# Antibody design against the SH3 domain-binding glutamic acid-rich-like protein

The target is the SH3 domain-binding glutamic acid-rich-like protein from Sedentaria: MVIKVYVSLVSGNVLMKVKQEHIRRILDVKKIPYEEIDLASPMCKEEKKFMQEKLKMAEEDLPALPPQIFKDKEHRGDYDGFFHALEAEELYSYLDIDVPKHEVEYIRKLESHRA

The starting Fv, with its heavy chain (HC) and light chain (LC) each numbered sequentially: VH: EVQLVQSGAEVKKPGASVKVSCKASGYEFKFSHIYWVRQAPGQGLEWIGEILIDSSFTNFNEKFKSRATLTVDTSTSTAYLELSSLRSEDTAVYYCARGFPFKYWGQGTLVTVSS VL: DIQMTQSPSSLSASVGDRVTITCKASQNIRNRLAWFQQKPGKAPKGLIYSASKLQSGVPSRFSGSGSGTDFTLTISSLQPEDFATYYCQQYGSDPWTFGQGTKVEIK

Predicted complex (target, then binder):
């Protein structure tokens, strides 16, 4: 029932940090509840193992890189998938969550202008 | 509908600069990337770089980093590419694009650099 | 830089033909591969992303496959509006790079 975003907050990779922050800003502005899991934290060893095991089959030649997005224990994708879903106006179905109340009202407003 | 409308063709001398505009409409400009790509006559496509609108973060192909500047004006929903120290090999059609990866493209701006 | 090599450089085909274009990356890019269509005098148009996912509004006769380094675009039954140049593009590593293009001509 909760969105988890696996990140690395101490990474020296500037592009990774920008992508992680962009996801955060989008989720915050859209008021989508989420938990951020810092893979660099010693408190997160179990979550790191979980993420690596879930991504193992899809990453035979290359390691999975943060950020990675899960709903409960189901992998939803990485930044590219998230951003594509955002650009396609499919973010809520991509995350497998209901549209938040404030977005329902906004969407109704847009649809009333389409008639 | 998503539209990207670019400024008109330019003729420049070597050593000059050019600034191409890309006016966006039909979507929420703030949360997107604008990508810039060029195509020399009779040749393939070359990625120049991108700008993330809400943070103004830019990421460039290293080939262009010293000569290219990407900016945005959010009040007019317009992105800009400025390319300085022009050479004859910079003659190309310059495109802006959005959507991941590059679903929507502007109509292109021909920049001709000749002595 | 990751080099993207398309095969063939050009081909001639008739309406109704099945057309296959391949794209090879010089390094593993997982599924970070897109395909574009470009008609003369026009901007490119996105067809496929993530190697196999169809952009919205793109006809289902277009399909993509592959992962790692070897990728294929297939047009199952060529239509008159499909005569164009097709490009693959990797977005797995900076700088993002394009294949040289494959021109599909009417026979």
């Amino acid at each position: 029932m909760v969105i988890k975003v696996y990140v690395s907050l101490v990474s020296g990779n500037v592009l990774m940090k920008v992508k992680q922050e962009h996801i955060r800003r989008i989720l915050d502005v859209k008021k989508i509840p989420y938990e951020e899991i810092d893979l660099a934290s010693p408190m997160c060893k179990e979550e790191k193992k979980f993420m690596q095991e879930k991504l193992k089959m899809a990453e035979e030649d290359l390691p999975a890189l943060p950020p990675q997005i899960f709903k409960d224990k189901e992998h939803r994708g990485d930044y590219d998938g998230f951003f594509h879903a955002l650009e396609a106006e499919e973010l809520y179905s991509y995350l497998d969550i209901d549209v938040p109340k404030h977005e329902v009202e906004y969407i109704r407003k847009l649809e009333s202008h389409r008639a | 509908e998503v539209q990207l409308v670019q400024s008109g063709a330019e003729v420049k001398k070597p050593g000059a600069s050019v600034k191409v505009s890309c006016k966006a409409s039909g979507y929420e400009f703030k949360f997107s990337h604008i990508y810039w790509v060029r195509q020399a006559p009779g040749q393939g496509l070359e990625w120049i770089g991108e700008i993330l609108i809400d943070s103004s973060f830019t990421n460039f192909n290293e080939k262009f980093k010293s000569r290219a500047t990407l900016t945005v004006d959010t009040s007019t929903s317009t992105a800009y590419l400025e390319l300085s120290s022009l050479r004859s090999e910079d003659t190309a059609v310059y495109y802006c694009a959005r959507g991941f990866p590059f679903k929507y493209w502007g109509q292109g701006t021909l920049v001709t650099v000749s002595s | 830089d990751i080099q993207m090599t398309q095969s063939p450089s050009s081909l001639s085909a008739s309406v109704g033909d099945r057309v296959t274009i391949t794209c090879k990356a010089s390094q593993n890019i997982r599924n970070r591969l897109a395909w574009f269509q470009q008609k003369p005098g026009k901007a490119p148009k996105g067809l496929i992303y993530s190697a196999s996912k169809l952009q919205s509004g793109v006809p289902s006769r277009f399909s993509g496959s592959g992962s790692g380094t070897d990728f294929t675009l297939t047009i199952s039954s060529l239509q008159p509006e499909d005569f164009a140049t097709y490009y693959c593009q990797q977005y797995g590593s900076d700088p993002w790079t394009f294949g040289q293009g494959t021109k599909v001509e009417i026979k």

All structures and binding outcomes here are computational estimates, and none has been measured.

## The heavy-chain loops and the target's helices

The starting Fv is the first template, the best design so far, against which a variant is judged. The first variant combines HC S32M in CDR-H1 with HC N59W in CDR-H2. S32 only grazes target F83 and E87, and N59 grazes target L15. Once these replacements are made, the predicted interaction is severely undermined. The complex cannot be modelled reliably, so the new contacts are unknown. Both side chains grow, and either might crowd the interface: light contact need not mean spare room.

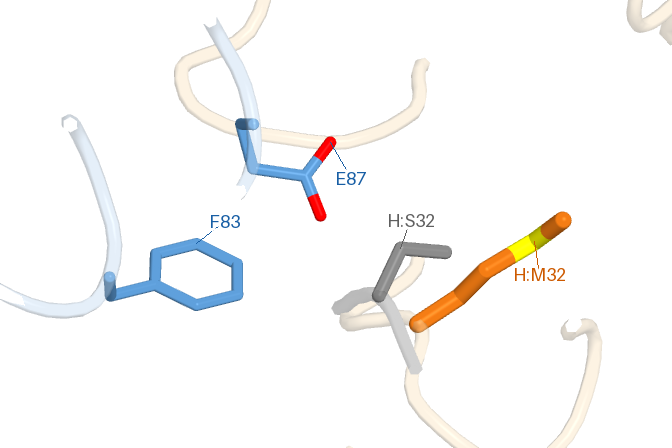
HC S32M beside target F83 and E87, with the old side chain gray, the new one orange and target residues blue. Only one of the repeated predictions is pictured each time, with dashes for its possible hydrogen bonds; the text counts only contacts that most of the models share.

HC S55F puts an aromatic ring in CDR-H2, where the serine just brushes target R25. It is a large loss for predicted binding, and no dependable placement on the target emerges. A ring can stack against arginine, but here it may disturb the neighboring salt bridge between HC D54 and target R25.

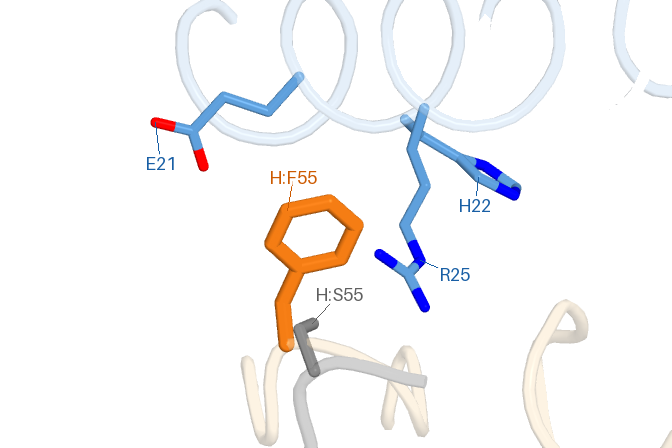
HC S55F with target E21, H22 and R25.

HC F100W enlarges a CDR-H3 ring that rests against target D80, F83 and H84. The prediction classes this variant as affinity-reducing. Its binding geometry is uncertain, but tryptophan's fused rings may be too broad for a site that accommodates phenylalanine.

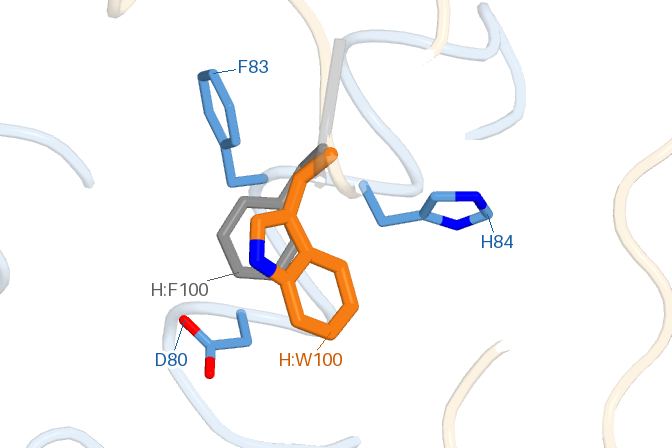
HC F100W with target D80, F83 and H84.

The next variant pairs HC F100L, at that same site, with LC Y91W in CDR-L3, where the tyrosine lies against target D80. Following these replacements, the target is expected to be bound far worse than by the template. No trustworthy model shows why. Leucine gives up a flat ring and tryptophan adds bulk nearby, and their effects cannot be separated.

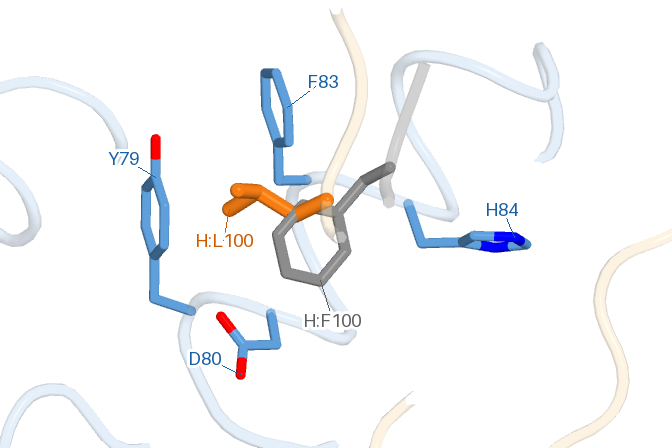
HC F100L with target Y79, D80, F83 and H84.

HC S55Y returns to the serine at the edge of target R25, this time with a ring bearing a hydroxyl. The predicted change in binding is a steep decrease, again without a credible complex. Since phenylalanine and tyrosine fare alike, bulk is a likelier problem than a lack of polarity.

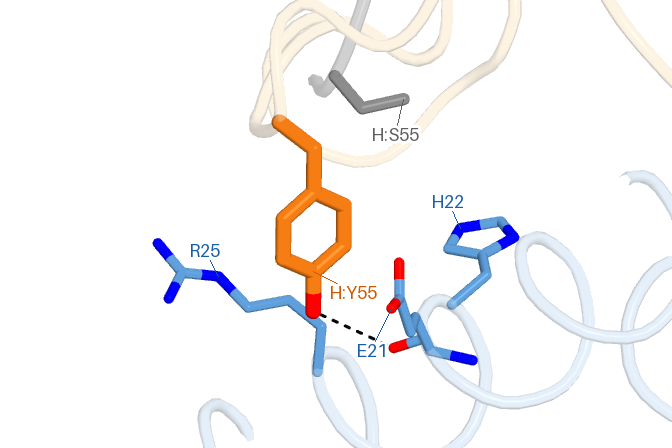
HC S55Y with target E21, H22 and R25.

## CDR-L1 and the target's acidic residues

LC R30H and LC Q55R are made together. R30, in CDR-L1, forms a salt bridge with target E59 and leans on target L62, while Q55, in CDR-L2, hydrogen-bonds to target H84. The pair is strongly unfavorable for predicted binding, and the new contacts are unresolved. Histidine may fall short of the target's loop, or arginine may fit poorly beside target H84.

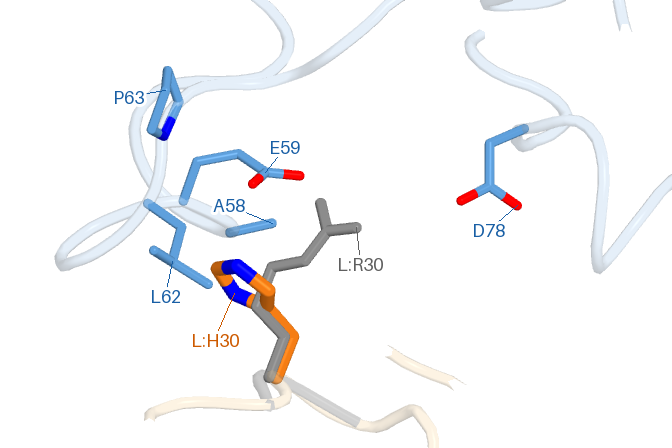
LC R30H, superimposed on the template's pose, with target A58, E59, L62, P63 and D78.

LC R30I alone exchanges the arginine that reaches target E59 and L62 for a branched hydrocarbon. Once it is made, the modelled interaction is weakened, and the antibody's position becomes uncertain. Isoleucine could suit a leucine partner chemically, but it may be too short to lie along this loop.

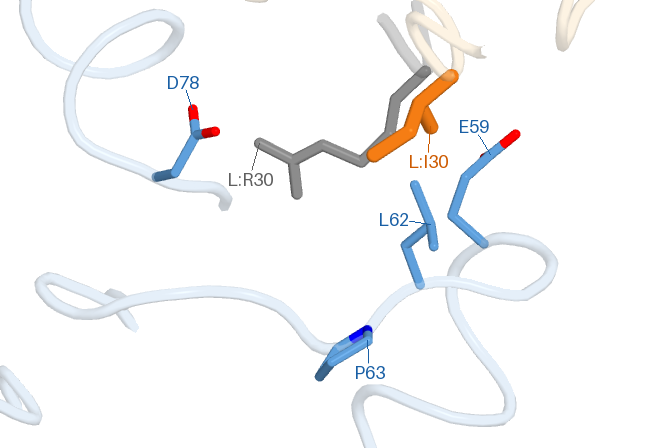
LC R30I with target E59, L62, P63 and D78.

LC R32K keeps the positive charge of a CDR-L1 residue that forms salt bridges with target D78 and D80. It is a large gain for predicted binding, and the variant becomes the template. Lysine retains those bridges and also presses against D80. Nearby, LC R30 leaves target E59 and hydrogen-bonds to the backbone of target L62 and P63. Lysine's compact tip probably fits the aspartates better than arginine's broad one, letting the loop settle differently. Even a conservative replacement can rearrange its neighbors.

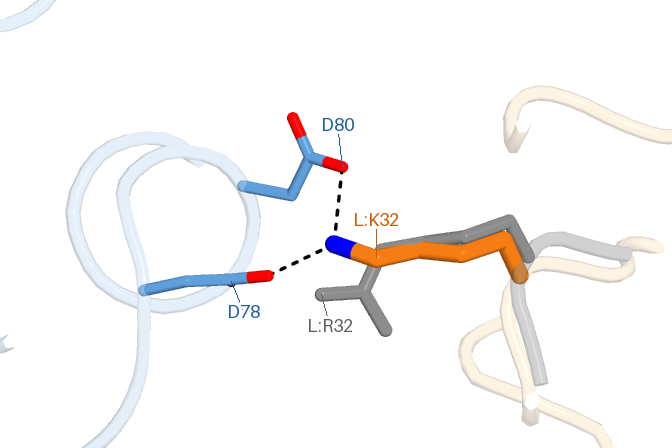
LC R32K with target D78 and D80.

## Around target L15, H84 and R25

On the template carrying LC K32, HC N59V is combined with LC D94R in CDR-L3. N59 now sits against target L15, which D94 only skims. The computed classification is affinity-reducing, so neither replacement is kept. Valine makes little contact with L15, and although the arginine packs there, it comes close to target K19. Repulsion between these positive charges, the lost packing at HC 59, or both could be responsible.

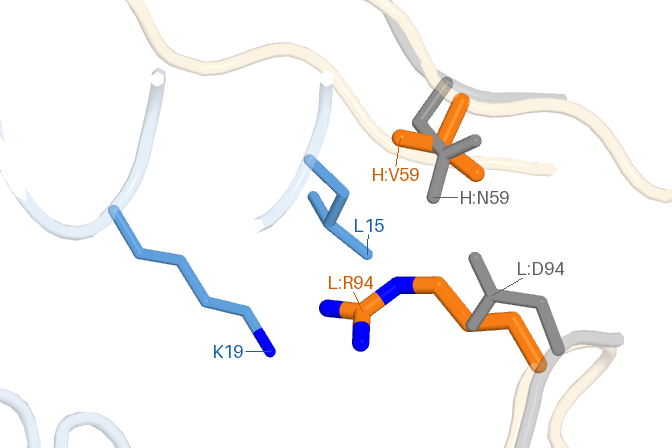
LC D94R and HC N59V with target L15 and K19.

LC Y49L alters a framework tyrosine that both hydrogen-bonds to target H84 and rests against it. Following this replacement, the target is predicted to be bound about as well as by the template, which stays unchanged. Leucine keeps the packing without the hydrogen bond, suggesting that covering H84 matters more at this position than bonding to it.

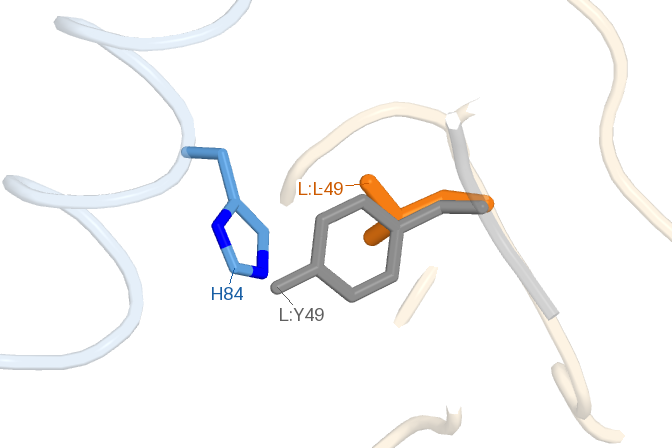
LC Y49L with target H84.

HC F57M replaces the CDR-H2 ring that covers target V14, L15 and V18. Predicted binding decreases sharply, and the model offers no reliable arrangement of the complex. Methionine is also hydrophobic, so the patch probably needs the broad, rigid face of a ring, which a flexible chain cannot supply.

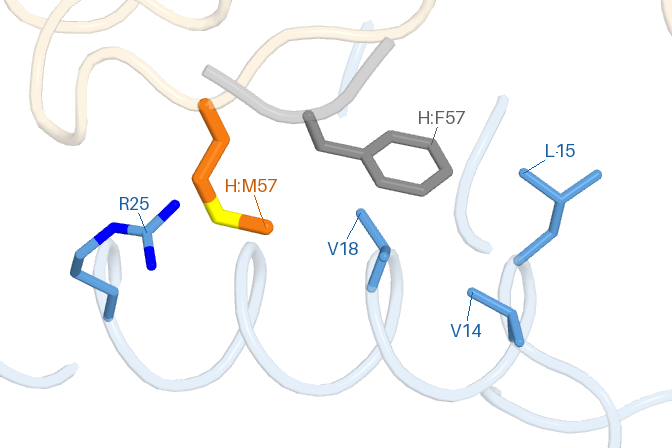
HC F57M with target V14, L15, V18 and R25.

HC D54P changes the CDR-H2 aspartate that pairs with target R25. It is highly unfavorable for computed binding, leaving the contacts undetermined. Proline removes the negative charge and also restricts the backbone, so a lost salt bridge and a distorted loop are both plausible causes.

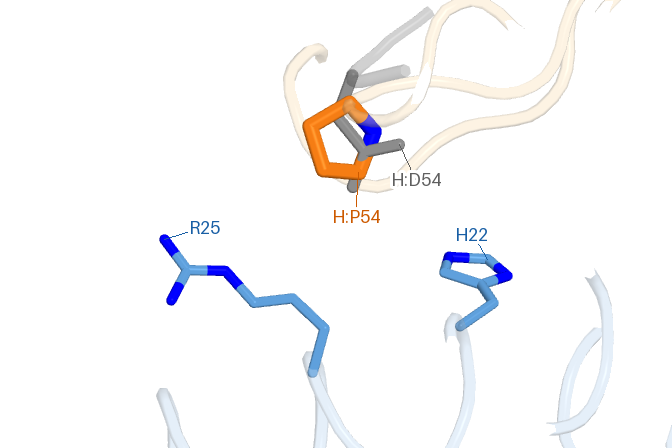
HC D54P with target H22 and R25.

## The target's D61 loop and the surface around F83

LC R30Y is paired with LC Y91N. In the template, R30 contacts target L62 and hydrogen-bonds to the backbone of L62 and P63, while Y91 lies against target D80. Once both replacements are made, the predicted interaction is strengthened, and this variant becomes the template.

The new tyrosine spreads across target D61, L62 and P63, whereas the asparagine hardly reaches D80. LC N31 now nestles against target D61 with a hydrogen bond between their backbones, and LC K53 gains a salt bridge to target E60. In exchange, LC N28 loses its packing on target L62, and LC K32 its packing on D80. The light chain appears to reseat along the target's loop, perhaps helped by the broad ring at 30, the smaller residue at 91, or both. Neither replacement can take the credit alone.

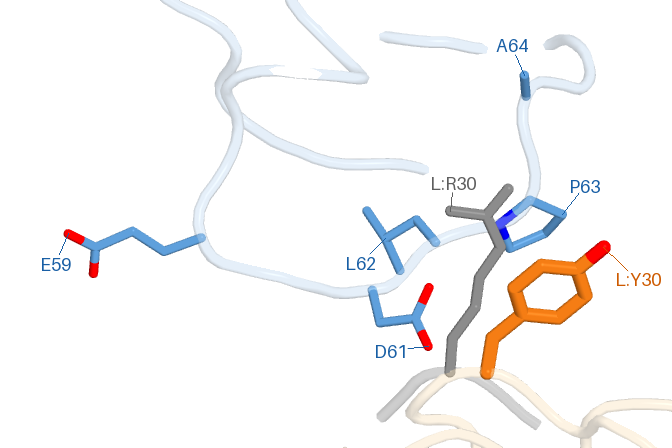
LC R30Y with target E59, D61, L62, P63 and A64.

Next, HC D54I accompanies HC F100K. The aspartate is the partner of target R25, and the phenylalanine sits on target D80, F83 and H84. Together they are a major loss for predicted binding, with no convincing model of the complex. Lysine might in principle pair with D80, but the variant gives up both an existing salt bridge and an aromatic contact. Either could account for the result.

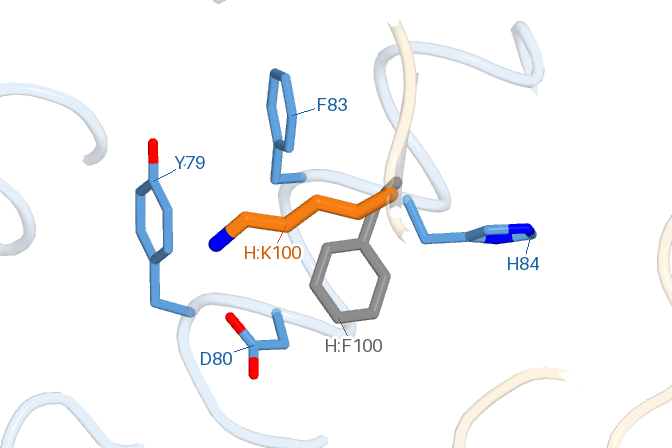
HC F100K, superimposed on the template's pose, with target Y79, D80, F83 and H84.

HC H33W enlarges a CDR-H1 residue that hydrogen-bonds to target Y79 and lies against target F83. The prediction classes it as affinity-enhancing, and it joins the template. Tryptophan preserves both interactions and extends to target V18. The likely advantage is that it covers more hydrophobic surface while still offering a ring NH for hydrogen bonding.

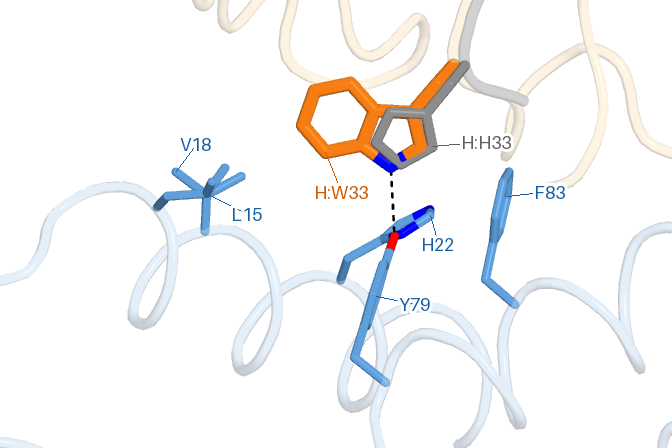
HC H33W with target L15, V18, H22, Y79 and F83.

HC F100H places a polar ring where phenylalanine meets target D80, F83 and H84. Following this replacement, the target is expected to be bound about as well as by the template, so phenylalanine stays. Histidine keeps the same packing partners and adds a hydrogen bond to H84 involving the backbone, with no clear benefit. Alongside the tryptophan, leucine and lysine variants, this suggests a preference for a single flat ring, although leucine and lysine are never tested alone.

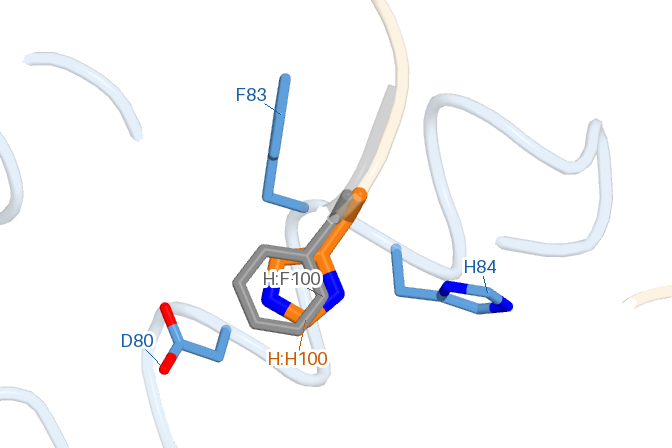
HC F100H with target D80, F83 and H84.

## The whole interface

The best design carries HC H33W with LC R30Y, R32K and Y91N. Its interface is modelled with confidence, and it is predicted to bind far better than the starting Fv.

Its sequence is: VH: EVQLVQSGAEVKKPGASVKVSCKASGYEFKFSWIYWVRQAPGQGLEWIGEILIDSSFTNFNEKFKSRATLTVDTSTSTAYLELSSLRSEDTAVYYCARGFPFKYWGQGTLVTVSS VL: DIQMTQSPSSLSASVGDRVTITCKASQNIYNKLAWFQQKPGKAPKGLIYSASKLQSGVPSRFSGSGSGTDFTLTISSLQPEDFATYYCQQNGSDPWTFGQGTKVEIK

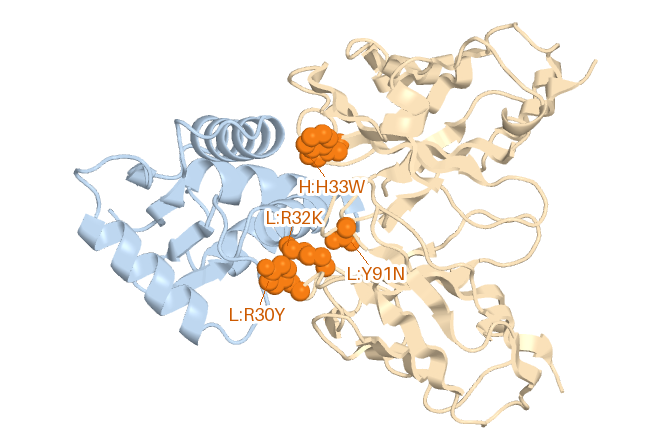
The final complex, with the target pale blue, the antibody pale orange and side chains that differ from the start as orange spheres.

On the target's helices, the predictions favor aromatic rings matched to the available space: phenylalanine at HC 57 over V14, L15 and V18, tryptophan at HC 33 against V18, Y79 and F83, and phenylalanine or histidine at HC 100 against D80, F83 and H84. At LC 49, either tyrosine or leucine can cover target H84.

For the target's charged residues, they favor lysine at LC 32 facing D78 and D80, and keeping aspartate at HC 54 opposite R25. Along the target loop from D61 to P63, they favor tyrosine at LC 30 together with asparagine at LC 91. The modelled interface also includes HC F31 on target I26 and V29, and salt bridges from HC E28, HC R98 and LC K53 to target K30, E87 and E60, respectively, though no variant tests these.

The predictions argue against aromatic bulk at HC 55, tryptophan at HC 100, methionine at HC 57, proline at HC 54 and isoleucine at LC 30. With less certainty, because the evidence comes from paired replacements, they also discourage enlarging HC 32 and 59 together or placing a positive charge near target K19.